# Fitting a helical minibinder to a Bacillota phage protein

The starting design is a 63-residue minibinder that lays two helices against its target, a phage protein from Bacillota. All structures and effects described here come from computer prediction, not from measurement.

Target sequence: MVDKILKSAGFAKNKTYKETRFIKPPTSTYVVYHDNYDRQGADDVPVLKYHVVTFELYEPTIDSEVIEKLEKTLDDSYQYMVDGWKKEERYWIDSENIYQTIYTFEYYDKRGE

Starting design: MNIELTPEIIVTIGRIRAFSSLIEALLENAPDDPESQKLIPFFSRKVAEAAERLTELIEEARQ

Here is the predicted structure of the unmutated complex.
């Protein structure tokens, strides 16, 4: 689900988006994501995985087309999300000279798909 | 009569199908599990909400 959203938004795996962190982030706009599927108690639930997903969008300069495209691809996946997606307002990280926007959403998928 | 299949209608139908599929998986494989007992009514409410929203969208599209 994450790969489909981010690839459709124009990001490239391991180049402009990656799970958890980049060791050397690109100088362009990029995404770091976290997919915290619940293994706590979930190992005893034989059927479903519960995913809590966070996208951290990093922009050296603001580009409204990137935001619009990402949000469109999030909307295209709304059917799978428990309560849609949430956005935290863009924040400037002074120590890194970069803007950060946080998106969160939740979904279930079938165990062993 | 033709009804325009807007993205919002398509997604709403998708929600009905997705949450119904999750309910079915729980009922077939883990009906007695305590987490399944909580999730079935939760997903059932999501189906009902999507069905109500779909009715609204269809009535709007008939104009």
């Amino acid at each position: 689900m994450v790969d489909k959203i981010l690839k459709s938004a124009g990001f490239a795996k391991n180049k402009t988006y990656k799970e958890t962190r980049f060791i050397k982030p690109p100088t362009s706009t990029y995404v770091v994501y976290h997919d915290n599927y619940d293994r706590q108690g979930a190992d005893d639930v034989p059927v479903l995985k519960y995913h809590v997903v966070t996208f951290e969008l990093y922009e050296p300069t603001i580009d409204s087309e990137v935001i619009e495209k990402l949000e469109k691809t999030l909307d295209d996946s709304y059917q799978y999300m428990v309560d849609g997606w949430k956005k935290e307002e863009r924040y400037w990280i002074d120590s890194e000279n970069i803007y950060q926007t946080i998106y969160t959403f939740e979904y279930y998928d079938k165990r062993g798909e | 009569m033709n009804i325009e299949l807007t993205p919002e209608i398509i997604v709403t139908i998708g929600r009905i199908r997705a949450f119904s599929s999750l309910i079915e998986a729980l009922l077939e494989n883990a009906p007695d599990d305590p987490e399944s007992q909580k999730l079935i009514p939760f997903f059932s409410r999501k189906v009902a909400e999507a069905a109500e929203r779909l009715t609204e969208l269809i009535e709007e599209a008939r104009q």

On helix 1, the binder's Val11 and Arg15 rest against the target's Tyr78 and Gln79, and Arg15 hydrogen-bonds to the backbone of Tyr78, Met81 and Val82. Further along, Ser21 and Ala25 meet the target's Lys110, while Leu22, Leu26 and Asn29 cover its Val47, Leu48 and Tyr108. Helix 2 sets Leu39, Phe42 and Phe43 against a patch formed by the target's Leu48, Val82 and Tyr108, and Lys46 forms a salt bridge with its Asp83.

Each variant is built on the best design so far, called the working design, and compared with it. Edits always refer to binder residues.

## The middle of helix 1 and its neighbours

Q: Can A18N/S21D/F42L be regarded as beneficial for engaging the target?

A: Yes, the predicted benefit is large. Asn18 settles against the target's Tyr80, which alanine only grazed. Asp21 replaces serine's hydrogen bond to the target's Lys110 with a salt bridge. Leu42 gives up phenylalanine's packing on the target's Val82 and just brushes Tyr108. The charge pairing is a plausible contributor, though the edits are not separated here. All three enter the working design.

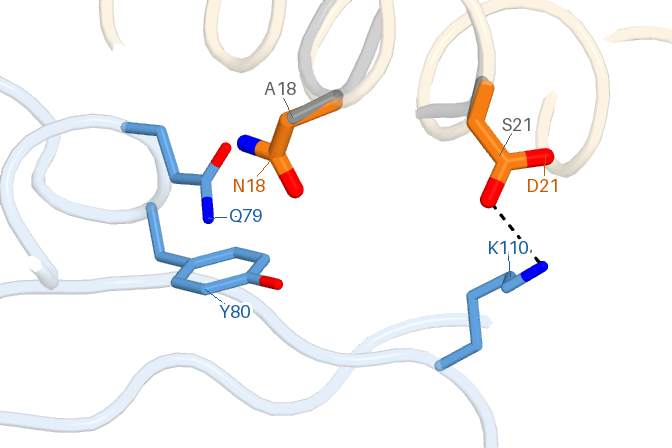
A18N and S21D beside the target's Gln79, Tyr80 and Lys110, with old side chains gray, new ones orange and target residues blue. In every panel, a dashed line is a polar contact in that particular model; the text follows the consensus of the predictions, so the two can differ.

Q: Does R15V/L22D/S36R make the binder stick better to the target?

A: No, predicted binding is far worse. The variant has no reliable placement, so its contacts cannot be read. Valine cannot make Arg15's side-chain hydrogen bonds, and aspartate puts a charge where Leu22 met the target's nonpolar Leu48 and Tyr108. Either could be costly, as could a bulky arginine near the target's Val45 and Pro46.

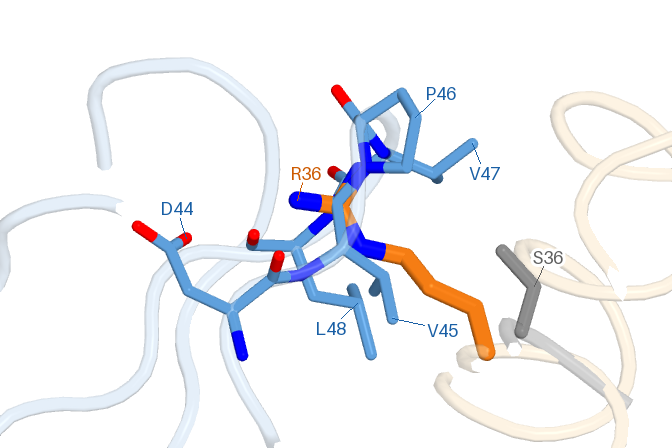
S36R near the target's Val45 and Pro46, with the variant laid onto the earlier design's pose.

Q: Is N18Y/D21S a neutral change as far as binding goes?

A: No, it is predicted to be detrimental. Tyr18 keeps the contact with the target's Tyr80 and adds hydrogen bonds to the backbone of Tyr80 and Tyr108. However, Ser21 offers Lys110 only a hydrogen bond, and the binder's Leu22 leaves the target's Leu48. The new bonds apparently do not repay the lost salt bridge and packing.

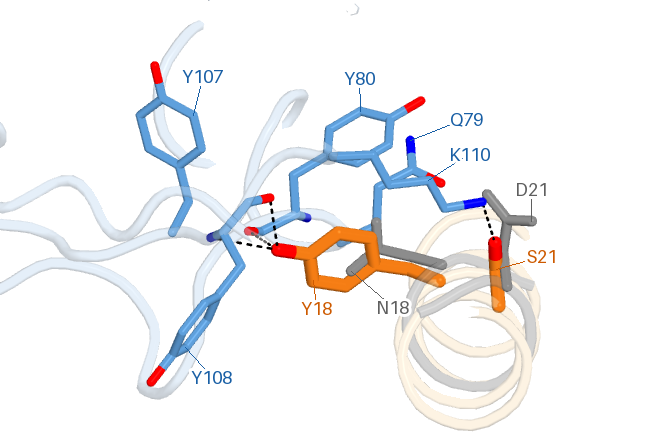
N18Y and D21S with the target's Tyr80, Tyr108 and Lys110.

## Both helices around the target's Val45, Leu48 and Tyr108

Q: Would A25Y/F43V/K46W bind more weakly than the working design, or more strongly?

A: Much more weakly, according to the prediction. Tyr25 spreads over the target's Val47, Leu48 and Lys110, which alanine hardly reached, and the binder's Ala30 picks up Val47. But Val43 loses phenylalanine's hold on Leu48 and Tyr108. Trp46 lies against the target's Val82 and Tyr108, without lysine's salt bridge to Asp83 or hydrogen bond to the Val82 backbone. The helix 2 losses probably outweigh the added packing.

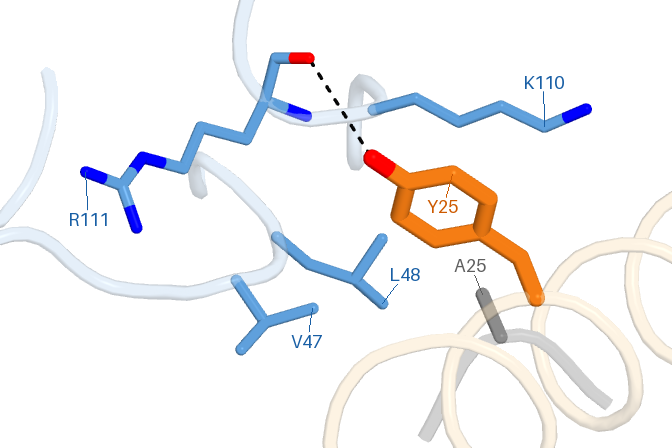
A25Y beside the target's Val47, Leu48 and Lys110.

Q: Does the S36G/P41A variant hold onto the target as well as before?

A: Yes, and it is predicted to hold better. The contacts do not explain why: Gly36 skims the target's Val45 much as serine did, position 41 has no lasting contact either way, and the binder's Leu22 even loses Leu48. Alanine suits a helix better than proline, so the gain may lie in the binder's own fold. Both edits join the working design.

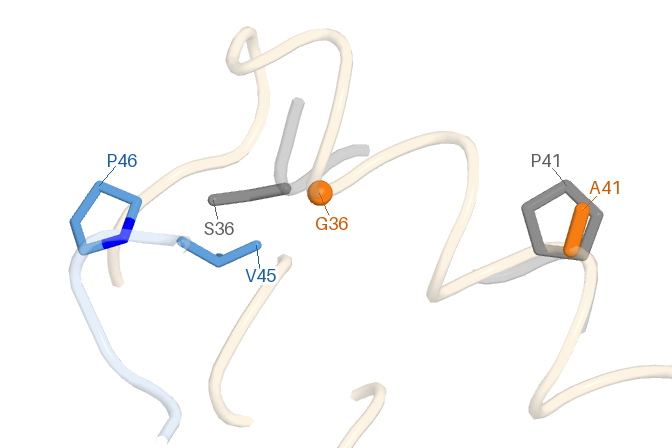
S36G and P41A, shown with the target's Val45 and Pro46.

## Helix 1 along the target's Tyr78 to Val82

Q: Can N18I/L22V be considered helpful for engaging the target?

A: No, the predicted harm is large. Ile18 contacts the target's Gln79 as well as Tyr80, while Val22 trades Tyr108 for Leu48. Elsewhere, the binder's Asp21 loses its salt bridge to Lys110 and Phe43 comes off Leu48. These beta-branched side chains may shift how the helix sits, disturbing contacts beyond their own.

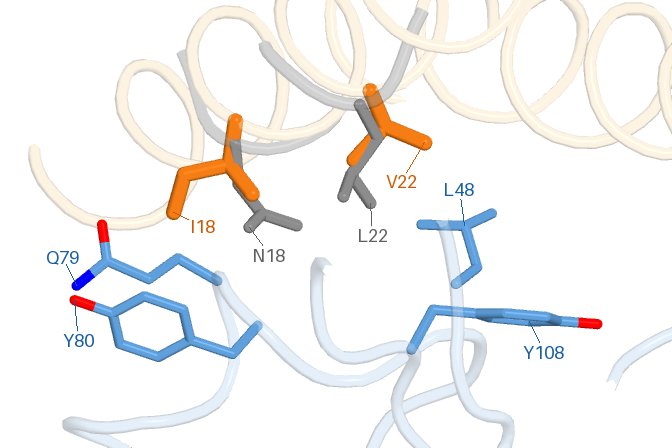
N18I and L22V among the target's Leu48, Gln79, Tyr80 and Tyr108.

Q: Does R15K/L22V improve the binder's grip?

A: No, the predicted grip is far worse, and the binder cannot be placed with confidence. Lysine keeps the positive charge but lacks arginine's flat guanidinium group, which can bond to several backbone carbonyls at once. Valine may also be too short to reach the target's Tyr108. Their shares of the loss cannot be separated.

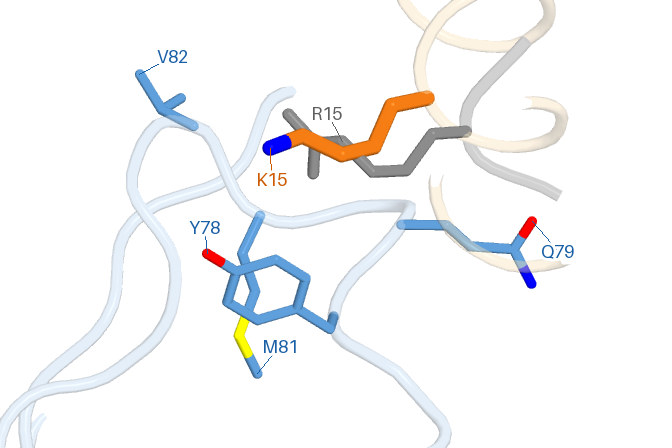
R15K beside the target's Tyr78, Gln79, Met81 and Val82.

Q: Is R15A/D21K neutral for binding?

A: No, it is predicted to be strongly detrimental. Ala15 retains contact with the target's Gln79 but none of arginine's hydrogen bonds. Lys21 replaces the salt bridge with a glancing, like-charge approach to the target's Lys110. The binder's Asn18 and Lys46 gain hydrogen bonds to the backbone of Gln79 and Val82, respectively, which seem to be poor compensation.

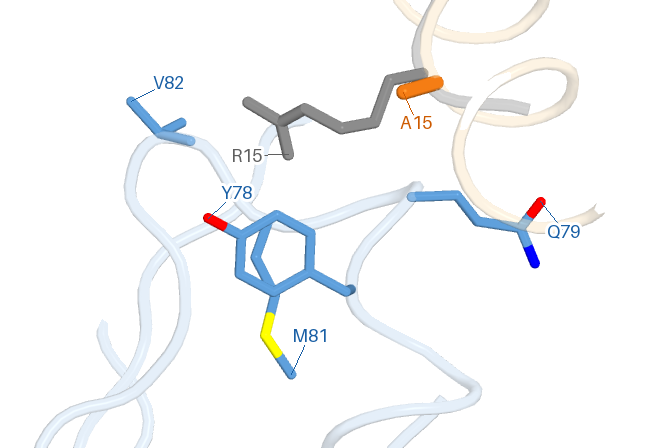
R15A with the target's Tyr78, Gln79, Met81 and Val82.

Q: Would F19Y/N29P bind more weakly or more strongly than the working design?

A: More weakly, the prediction suggests. Tyr19 hydrogen-bonds to the backbone of the target's Met81 and Val82, which phenylalanine only brushed. Pro29 contacts Val45 instead of Val47, and the binder's Leu39 loses Val45. The binder's Asp33 reaches the target's Ala42, and Lys46 bonds to the Val82 backbone. Despite these additions, proline may distort the end of helix 1, or the new hydroxyl may be costly to bury.

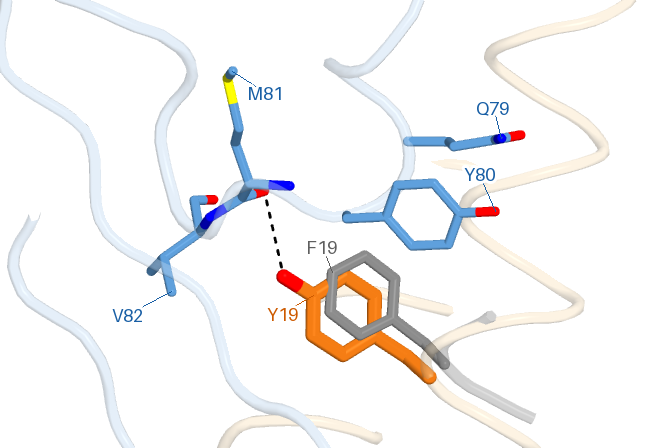
F19Y next to the target's Gln79, Tyr80, Met81 and Val82.

## The edges of the interface and the residues within

Q: Does G14N/E35Y/F43I keep the binder's hold on the target?

A: No, the predicted hold is much weaker. Asn14 and the binder's Asn18 gain hydrogen bonds to the target's Gln79, and Tyr35 reaches its Asp43. But Ile43 loses Tyr108 and only grazes Leu48. The binder's Leu39 moves from Val45 to the target's Gln40, Lys46 stops packing against Val82, and Asp33 nears the like-charged Asp43. As with F43V, losing the aromatic ring is a likely contributor.

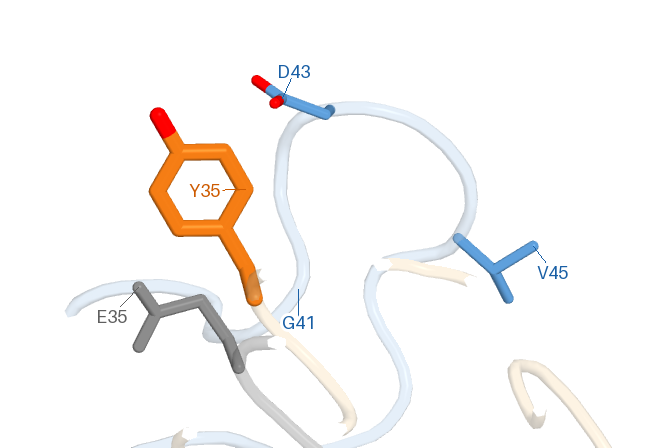
E35Y near the target's Gly41, Asp43 and Val45.

Q: Can V11T/R15M be counted as beneficial?

A: No, it is predicted to be detrimental. Thr11 only skims the target's Asp75 and Gln79, where valine sat against Tyr78 and Gln79. Met15 preserves arginine's packing but not its hydrogen bonds, although the binder's Lys46 gains one to the Val82 backbone. The drop is smaller than in the earlier Arg15 variants, perhaps because of that packing, though the accompanying edits differ.

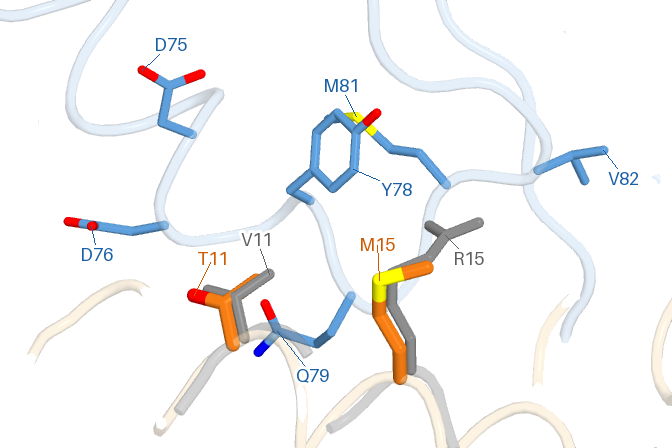
V11T and R15M beside the target's Asp75, Tyr78, Gln79, Met81 and Val82.

Q: With Gly36 and Ala41 now in place, does N18Y/D21S make the binder stick better?

A: No, predicted binding is far worse. Tyr18 again bonds to the backbone of the target's Tyr80 and Tyr108, and Ser21 again reduces the Lys110 salt bridge to a hydrogen bond. The repeat supports keeping Asn18 and Asp21 together, but the contacts do not explain the larger penalty.

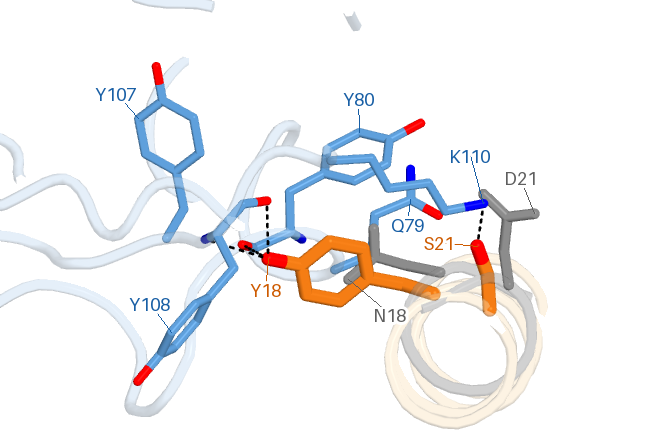
N18Y and D21S in this background, with the target's Tyr80, Tyr108 and Lys110.

Q: Is I10T/T55V a neutral change?

A: Yes, it is predicted to be about neutral. Neither original residue has a lasting contact with the target. Thr10 just brushes the target's Gln79 and Val55 stays clear, so the interface probably changes little. The edits are not carried forward.

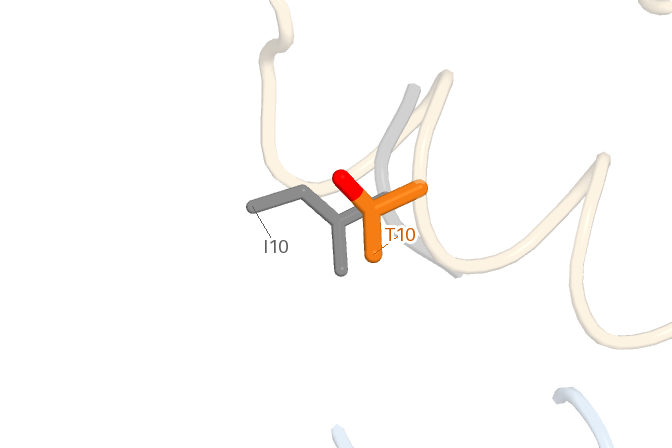
I10T, with no target residue close enough to be drawn.

Q: Would E35K/L39A bind more weakly or more strongly?

A: More weakly, by prediction. Lys35 leans on the target's Val45, which glutamate only grazed, while the binder's Leu22 and Leu26 pick up Leu48 and Val45, respectively. Ala39, however, loses Tyr108 and hardly reaches Val45. Leucine spans both, and a methyl group probably leaves a gap between them.

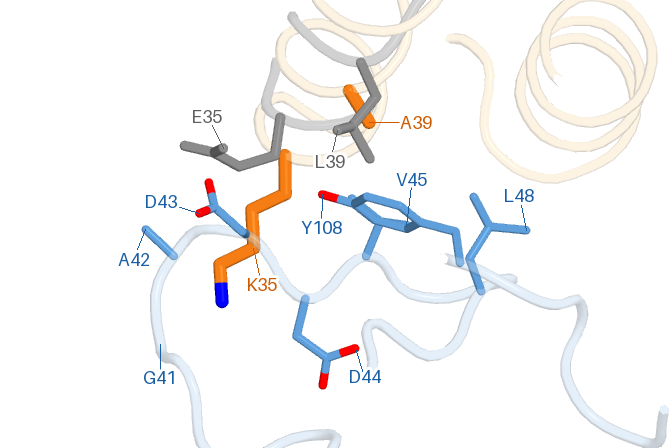
E35K and L39A near the target's Val45, Leu48 and Tyr108.

Q: Does R15L/N18R/A25G hold onto the target as well as before?

A: No, it is predicted to hold far less well, with no dependable bound arrangement. Leucine cannot supply Arg15's hydrogen bonds, arginine may crowd Asn18's place against the target's Tyr80, and glycine removes the methyl group resting on Lys110 while making the helix more flexible. Any of these could contribute.

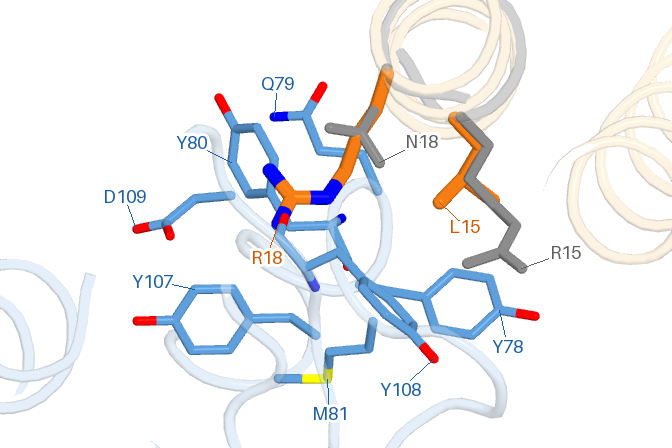
R15L and N18R near the target's Tyr78, Gln79, Tyr80 and Tyr108, with the variant laid onto the earlier design's pose.

Q: Can D21M/L39I be regarded as beneficial for engaging the target?

A: No, the predicted effect is detrimental. Met21 gives up the salt bridge to the target's Lys110 and finds no lasting contact. Ile39 keeps Tyr108 but loses Val45. Isoleucine matches leucine in size, so branching as well as bulk may matter here.

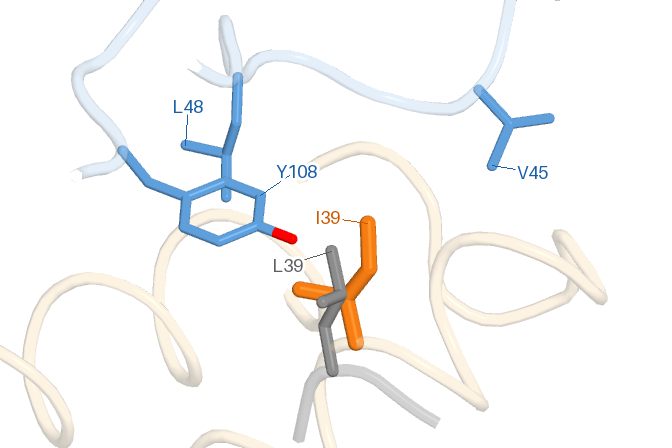
L39I beside the target's Val45, Leu48 and Tyr108.

## The whole interface

The best design carries A18N/S21D/S36G/P41A/F42L. It is predicted to bind far better than the start, with a confidently modelled interface.

Final design: MNIELTPEIIVTIGRIRNFSDLIEALLENAPDDPEGQKLIALFSRKVAEAAERLTELIEEARQ

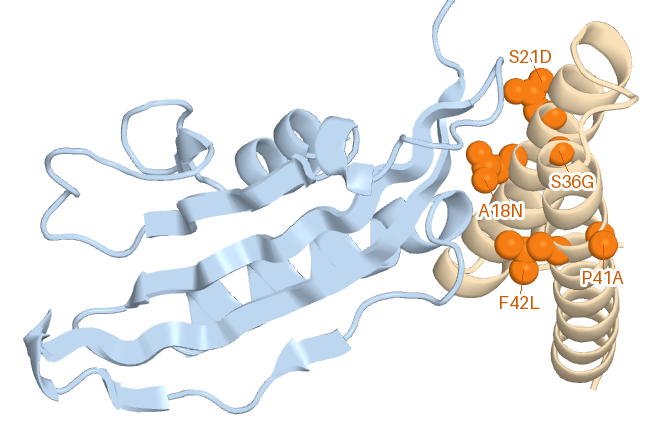
The final complex, with the target pale blue, the binder pale orange and side chains that differ from the start as orange spheres.

Because every variant combines edits, lessons about single positions are inferences. The predictions favor arginine at binder position 15, bonding to the backbone of the target's Tyr78, Met81 and Val82, with nonpolar Val11 alongside. They favor a compact asparagine at 18 against the target's Tyr80, an aspartate at 21 facing Lys110, and a lysine at 46 facing Asp83.

Around these polar contacts, the predictions favor Leu22, Leu26, Leu39 and aromatic Phe43 covering the target's Val45, Val47, Leu48 and Tyr108, with Ala25 on Lys110 and Asn29 on Val47. Gly36 and Ala41 are favored as a pair, despite scant contact.

They disfavor replacing Arg15, removing or reversing the charge at 21, and putting smaller or beta-branched side chains at 22, 39 or 43. Extra hydrogen bonds or packing elsewhere do not make up for such losses in these models.